Client: My target is an mRNA interferase from Eubacteriales, possibly a single domain of it. Where does the minibinder sit?

The target sequence: MSMIPVNRKFLRGDIYYANLEPHLGSEQGGIRPVVVVQNNTANCYSPNLIVAPVTSNTAKKPDHQAHVLVDSNRAFLQPSMILAESVQTISKGRLIRPMGRLSIPELIRLNYALLYQLDLNEWVWRKEAYERYLRYHC

The starting binder: PLNFTDEQVEAAAAGLVDALIANGVDPNNPAHRQRAREGMTALFKALGMTDEDDTQKWRIRIAYFDEVDRRRQ

The predicted pose of the binder on its target:
């Protein structure tokens, strides 16, 4: 049963309870919170969201750089962990209800976990260096 | 893995809110959040829930927030 208003504005950092079934293999499945990590232009116009799922199993690999421990957000009654390694695209139709929003410090930590998991610091720098090289040698 | 009915989930959530209030814990008071967390942990332990039951735990947490909100109104 969906409790999402028809004119809902979706923002990066918003938390939703979502149905991630069906899933395959080691994909994060089940009904669980997800955090929107998609840019807000796409949040406005796409039928889909890019999200990071949340688990309450905070003891599993707690030092992993793609895991973001959240222990003071009122959206989660108990300490929880955002799994940046499990980012996925879902339909907005999978959303069941809003749960709140990450604080700015929490979202910043999630941004760093995403940069790590997607290797964006390396690949952005590497692309810029390569493009600079092409300009000087062409 | 455990698979609770909607009625079982709602009863567990309402029972926890009752127990917290009976023990002087106000679910709407941020200063009481740690005690509410401990109550939920004790509930999950009493129900035999493990790490394999993450989805069922989320069902109960959501029902808990809904119950707290309903009683505030």
């Amino acid at each position: 049963m969906s409790m999402i208003p028809v004119n809902r504005k979706f923002l990066r950092g918003d938390i939703y309870y979502a149905n991630l079934e069906p899933h395959l293999g080691s994909e994060q499945g089940g009904i669980r919170p997800v955090v929107v990590v998609q840019n807000n232009t796409a949040n406005c116009y796409s039928p889909n969201l890019i999200v990071a799922p949340v688990t309450s199993n905070t003891a599993k690999k707690p030092d992993h750089q793609a895991h973001v421990l959240v222990d003071s957000n009122r959206a989660f009654l108990q300490p929880s962990m955002i799994l940046a390694e499990s980012v996925q695209t879902i339909s907005k139709g999978r959303l069941i209800r809003p749960m709140g929003r990450l604080s700015i410090p929490e979202l910043i930590r999630l941004n760093y976990a995403l940069l790590y998991q997607l290797d964006l610091n390396e690949w952005v720098w590497r692309k810029e260096a390569y493009e600079r090289y092409l300009r000087y040698h062409c | 893995p455990l698979n609770f009915t909607d009625e079982q989930v709602e009863a567990a959530a309402a029972g926890l809110v009752d127990a917290l209030i009976a023990n002087g814990v106000d679910p709407n008071n941020p200063a009481h959040r740690q005690r509410a967390r401990e109550g939920m942990t004790a509930l999950f332990k009493a129900l035999g829930m493990t790490d394999e039951d993450d989805t069922q735990k989320w069902r109960i947490r959501i029902a808990y927030f809904d119950e707290v909100d309903r009683r505030r109104q």

Consultant: Its second and third helices meet a patch of strands and loops. The target's strands contribute Tyr17, Ile31 to Pro33 and Arg97, while its loops contribute Ser56, Asn57 and the stretch from Asp71 to Ser80. All structures and binding effects here are predictions, not experimental findings.

Client: Each round mutates the parent, the best binder so far. What does Asp54→Thr do in helix 3?

Consultant: It scores below the parent. Aspartate forms a salt bridge with the target's Arg32 and hydrogen bonds with its Thr55 and Ser56. The mutant has no reliable pose, but losing the negative charge is a plausible cause.

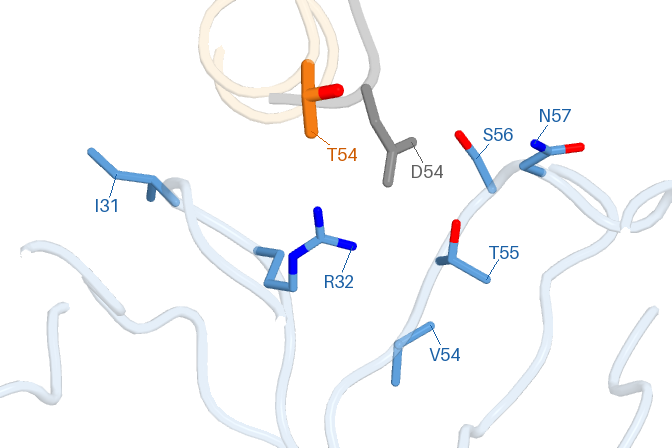
Asp54→Thr near target Arg32, Thr55 and Ser56, with the old side chain gray, the new orange and target residues blue. In every panel, a dashed line is a polar contact in that particular model; the text goes by what most predictions agree on, which may be fewer bonds.

Client: And Trp58→Phe, one turn along?

Consultant: That also scores below. Tryptophan rests against the target's Arg32, Pro33, Ser56, Phe76 and Ser80. A smaller ring may not span that surface, though the mutant's placement is uncertain.

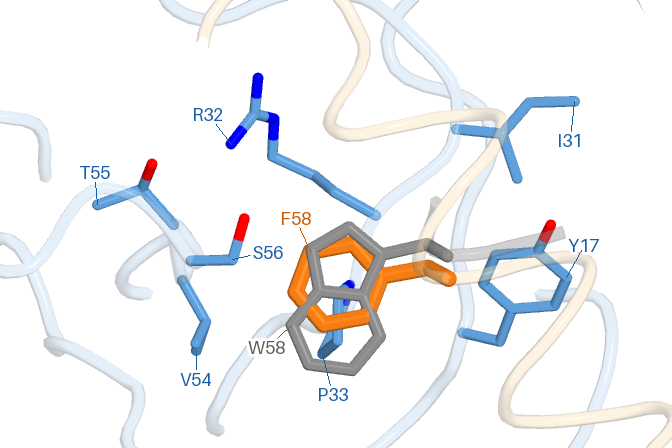
Trp58→Phe beside target Tyr17, Arg32, Pro33 and Ser56.

Client: What about its neighbor, Arg59→Ile?

Consultant: The parent scores above it. Arg59 has a backbone-mediated hydrogen bond with the target's Tyr17. With no dependable pose for the mutant, the contacts leave the drop unexplained.

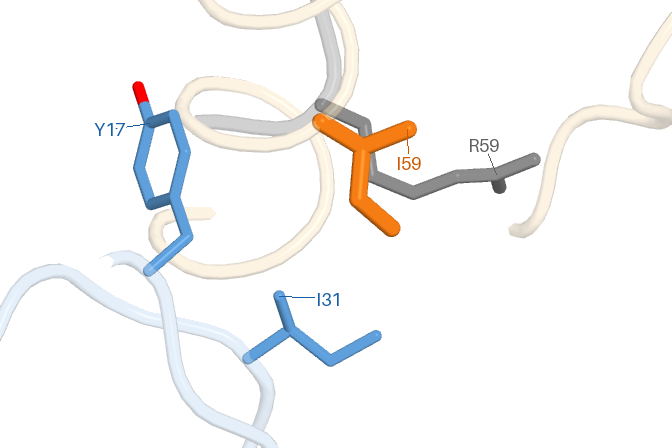
Arg59→Ile with target Tyr17 and Ile31.

Client: How does Ile62→Trp fare, further up helix 3?

Consultant: It scores below the parent. Isoleucine nestles among the target's Tyr17, Arg97 and Met99. A rigid double ring may crowd them, although the mutant cannot be placed with confidence.

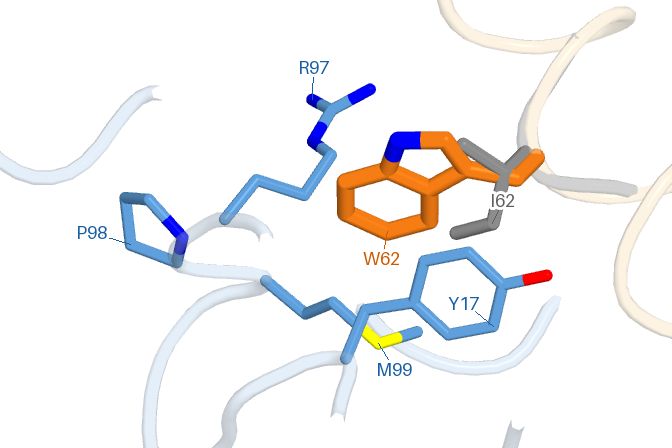
Ile62→Trp overlaid on the parent's pose, near target Tyr17, Arg97 and Met99.

Client: In helix 2, what comes of Arg37→His?

Consultant: A score below the parent's. Arginine hydrogen bonds to the target's backbone at Asp71 and Leu77 and lies along Leu77 to Pro79. Histidine probably lacks the reach, but its pose is unresolved.

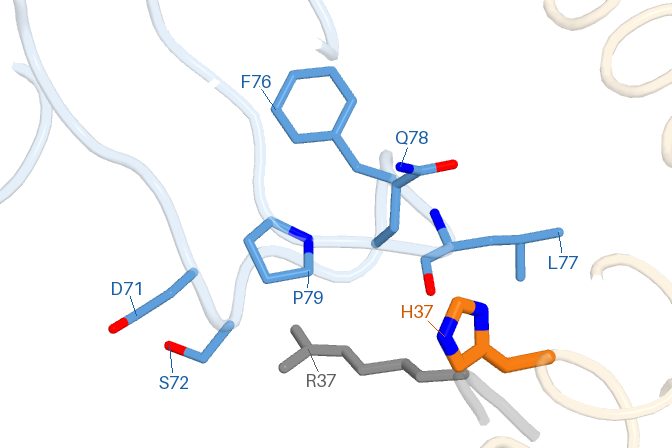
Arg37→His beside target Asp71 and Leu77 to Pro79.

Client: And Arg33→Ser, a turn earlier?

Consultant: This one scores below too. Arg33 touches the target's Ser72 and hydrogen bonds to its backbone. Serine may be too short to do either; no trustworthy pose is available to check.

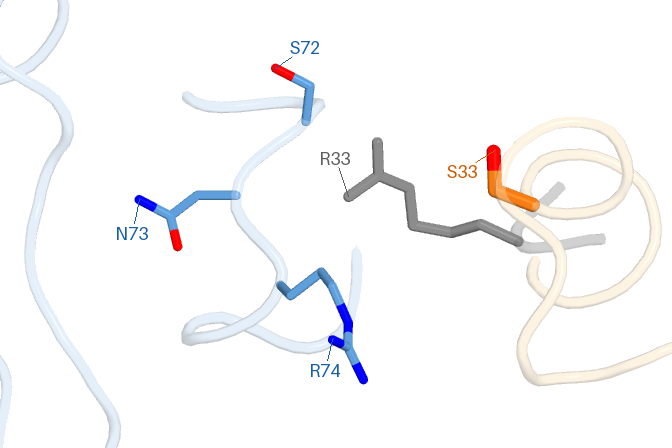
Arg33→Ser with target Ser72, Asn73 and Arg74.

Client: What happens with Asp54→Glu?

Consultant: It scores above the parent and takes its place. Glutamate keeps the salt bridge to the target's Arg32 and the hydrogen bonds to its Thr55 and Ser56, and now presses against that pair too. The binder's Trp58 trades target Ser80 for Tyr17. The same charge with an extra methylene seems to fit more snugly.

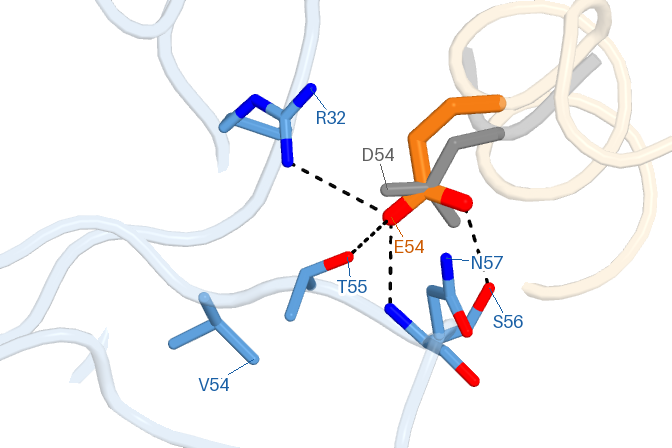
Asp54→Glu facing target Arg32, Thr55 and Ser56.

Client: With Glu54 carried forward, how does Arg37→Glu do?

Consultant: It scores below the new parent. Only contact with the target's Leu77 survives, and the bonds to its backbone disappear. Arginine can donate hydrogen bonds to backbone carbonyls, whereas a carboxylate cannot, which likely matters here.

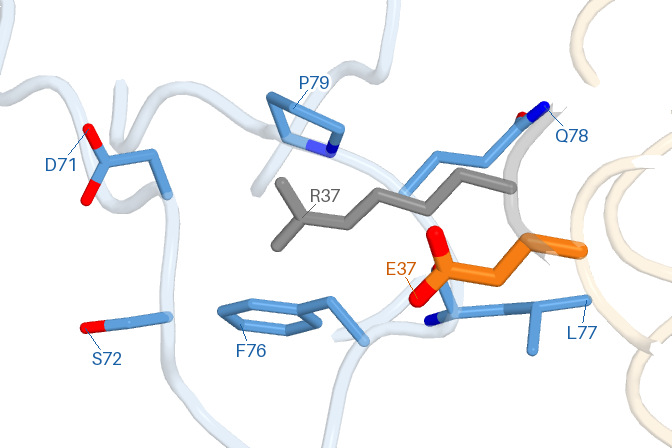
Arg37→Glu near target Asp71, Leu77 and Gln78.

Client: And the binder's Thr55→Phe, in helix 3?

Consultant: That scores far below the parent. Threonine sits against the target's Ile31 and hydrogen bonds to its backbone. Phenylalanine removes the hydroxyl and adds bulk; either could hurt, and the mutant finds no convincing pose.

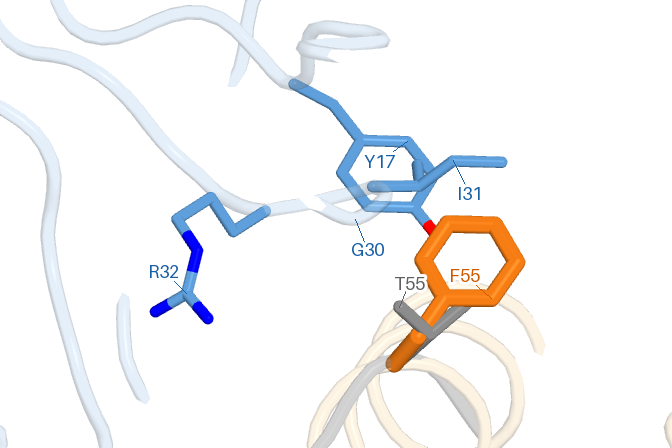
Binder Thr55→Phe overlaid on the parent's pose, beside target Gly30, Ile31 and Arg32.

Client: What does Ile62→Met give?

Consultant: It scores far above the parent and is kept. Methionine still touches the target's Tyr17 and Arg97 but leaves Met99, and the binder's Arg59 loses its bond to Tyr17. Those contacts don't explain the gain. Perhaps a flexible, unbranched chain settles more easily here, and methionine generally suits helices better than isoleucine.

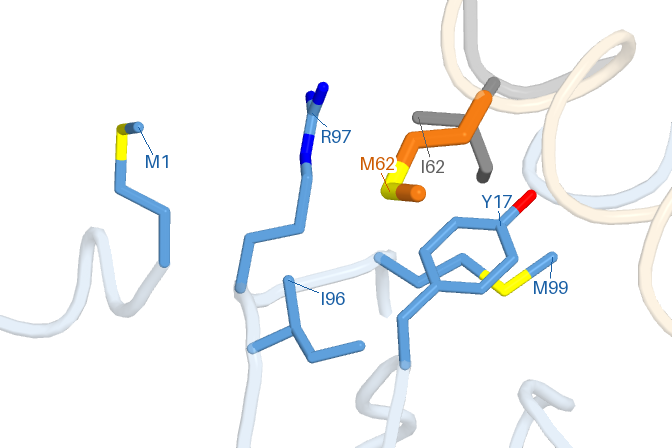
Ile62→Met among target Tyr17, Arg97 and Met99.

Client: On the Glu54 and Met62 parent, what about Arg37→Trp?

Consultant: It scores below. Tryptophan lies against the target's Gln78 and Pro79, with a backbone-mediated bond to Gln78, but gives up the Asp71 and Leu77 bonds. The binder's Trp58 also loses target Tyr17 and Val54. Bulk apparently cannot replace arginine's polar tip.

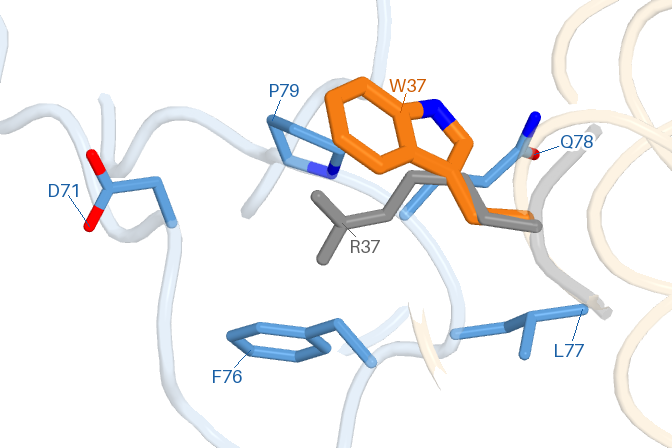
Arg37→Trp with target Asp71 and Leu77 to Pro79.

Client: How about Trp58→Ile?

Consultant: The score falls far below the parent's. Tryptophan now covers the target's Tyr17, Arg32, Pro33, Val54, Ser56 and Phe76. Isoleucine's pose is uncertain, but together with the phenylalanine result, this suggests the site needs a broad ring.

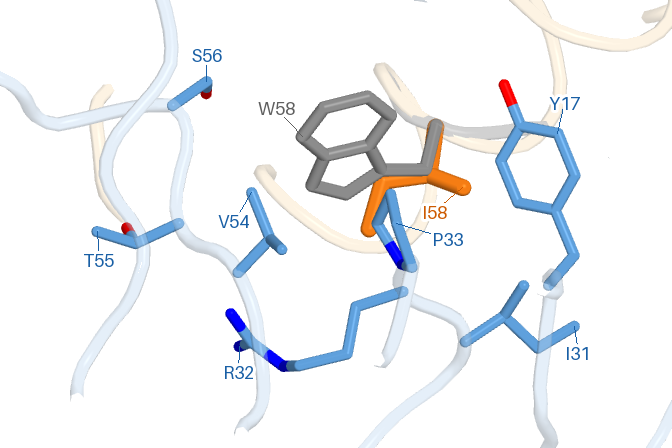
Trp58→Ile overlaid on the parent's pose, near target Tyr17, Arg32, Pro33 and Val54.

Client: And Arg37→Thr?

Consultant: It scores far below the parent. Threonine keeps a bond to the target's Leu77 backbone and touches Gln78, but loses Asp71 and Pro79. The binder's Met40 also parts from Gln78, and its Thr55 stops leaning on target Ile31. A short side chain may unsettle both helices.

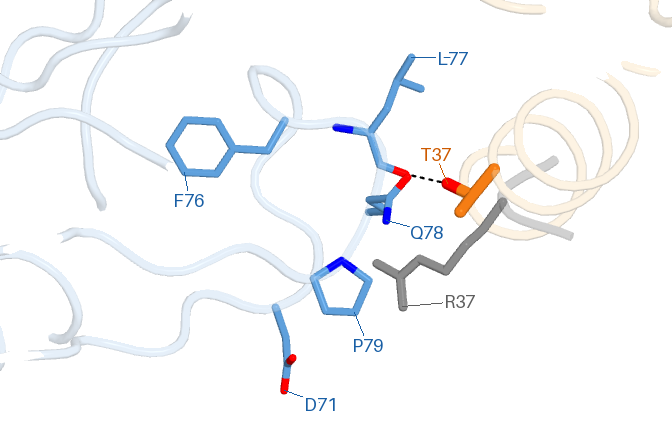
Arg37→Thr beside target Asp71, Leu77 and Gln78.

Client: Where does Arg61→Gln, in helix 3, land?

Consultant: It scores above the parent and is carried forward. Arginine hydrogen bonds to the target's Ser56 and Gln78. Glutamine keeps Gln78 and drops Ser56, adding bonds to Tyr17 and the Ala75 and Leu77 backbone, plus contact with Phe76. Its amide both donates and accepts, which probably suits this loop. Meanwhile the binder's Phe44 meets target Gln78, and Arg37 gives up its Leu77 bond but keeps Asp71.

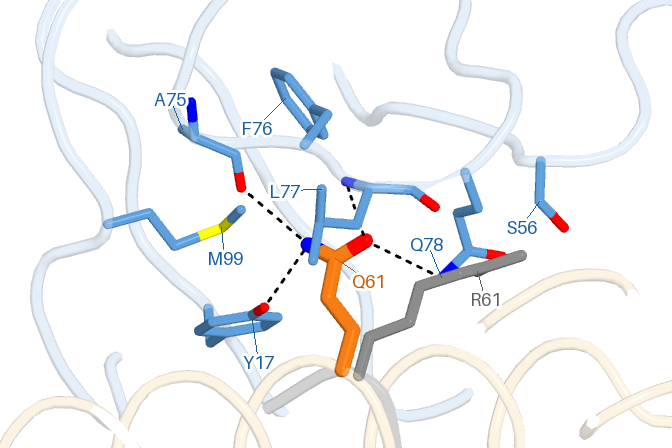
Arg61→Gln among target Tyr17, Ser56 and Ala75 to Gln78.

Client: What does Arg37→His do with Gln61 present?

Consultant: Here it scores far below the parent. Histidine touches the target's Gln78 and Pro79 instead of Leu77 and misses the Asp71 backbone. The binder's Asp51 also loses target Asn57. No replacement is seen to keep the Asp71 bond, so that reach may be what arginine offers.

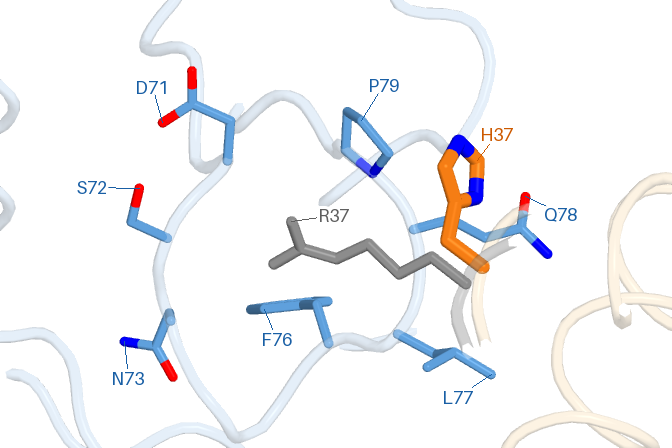
Arg37→His shown with target Asp71, Leu77, Gln78 and Pro79.

Client: And the reversion Met62→Ile?

Consultant: It scores below the parent. Isoleucine still touches the target's Tyr17, but loses Arg97 and the backbone-mediated Tyr17 bond that Met62 now has. The binder's Thr55 loses its bond to target Ile31, and a new salt bridge from binder Asp69 to Arg97 apparently doesn't compensate.

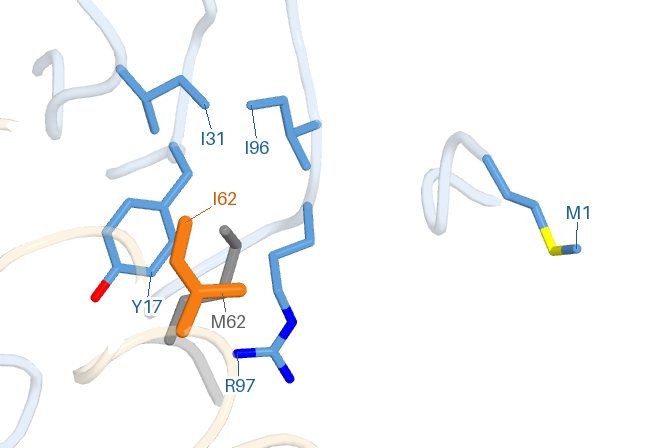
Met62→Ile near target Tyr17, Ile31 and Arg97.

Client: What about Phe44→Leu, in helix 2?

Consultant: It scores about level with the parent, which stays. Phenylalanine rests on the target's Gln78, while leucine only grazes it, suggesting that this contact contributes little.

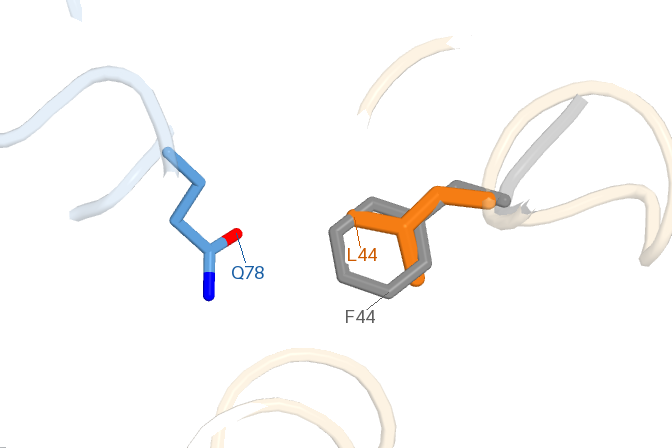
Phe44→Leu next to target Gln78.

Client: How does Met62→Pro turn out?

Consultant: It scores far below the parent. Proline still touches the target's Tyr17 and Arg97, but the Tyr17 hydrogen bond goes, as do the binder's bonds from Asp51, Thr55 and Lys57. Lacking a backbone NH, proline probably distorts helix 3.

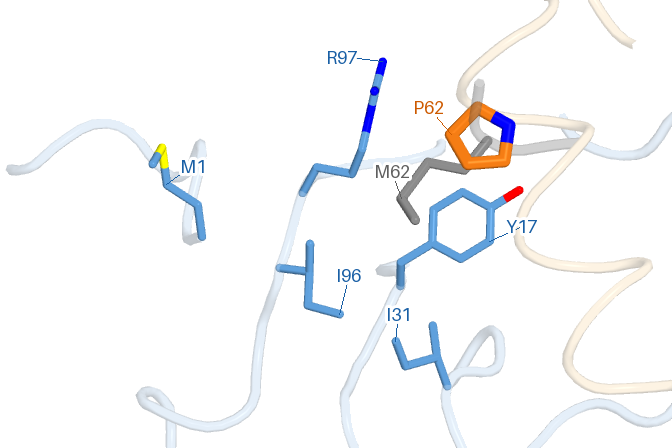
Met62→Pro with target Tyr17, Ile31 and Arg97.

Client: And the binder's Thr55→Gly?

Consultant: Its score is below the parent's. Glycine hardly reaches the target's Ile31 and loses the bond to its backbone. Since phenylalanine also scores lower, a small side chain with a hydroxyl seems the best match.

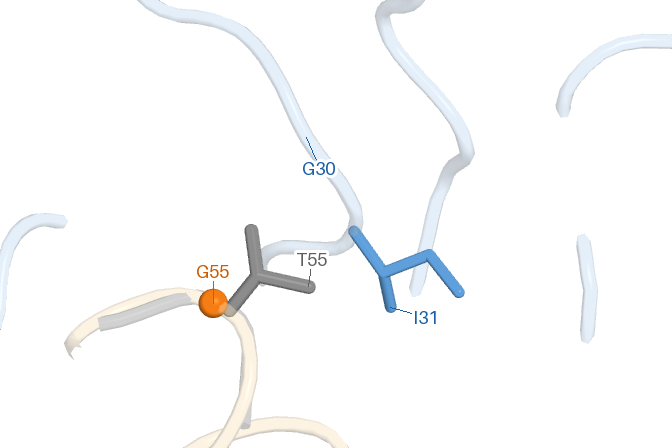
Binder Thr55→Gly beside target Gly30 and Ile31.

Client: Which design comes out best overall?

Consultant: The one carrying Asp54→Glu, Ile62→Met and Arg61→Gln. It scores far above the start, and its interface is predicted with confidence.

Its sequence: PLNFTDEQVEAAAAGLVDALIANGVDPNNPAHRQRAREGMTALFKALGMTDEDETQKWRIQMAYFDEVDRRRQ

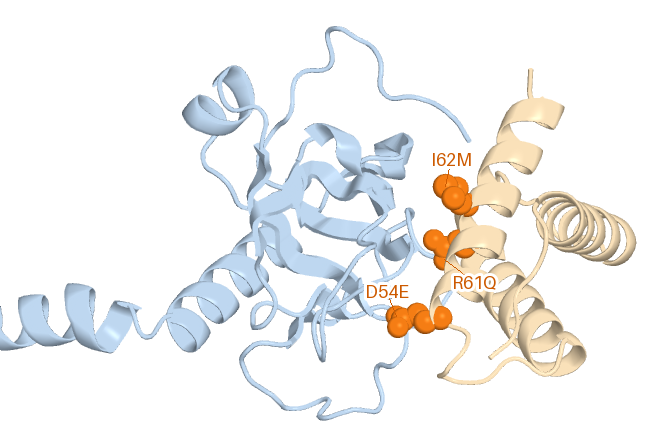
The final complex, with the target pale blue, the binder pale orange and the side chains that differ from the start as orange spheres.

Client: So what does this target want from a binder?

Consultant: The predictions favor an interface carried mainly by helix 3. They prefer glutamate at 54 for the target's Arg32, Thr55 and Ser56, threonine at 55 for its Ile31, and tryptophan at 58 across its Tyr17, Pro33 and Phe76. Position 61 does best with an amide bonding to the Ala75 to Gln78 loop, and 62 with flexible methionine against Tyr17 and Arg97. In helix 2, long arginines at 33 and 37 reach the target's backbone at Ser72 and Asp71, while position 44 tolerates leucine.

They disfavor removing the charge at 54, shrinking Trp58, replacing the arginines at 33, 37 or 59, putting phenylalanine or glycine at 55, and placing a bulky ring, a branched chain or proline at 62.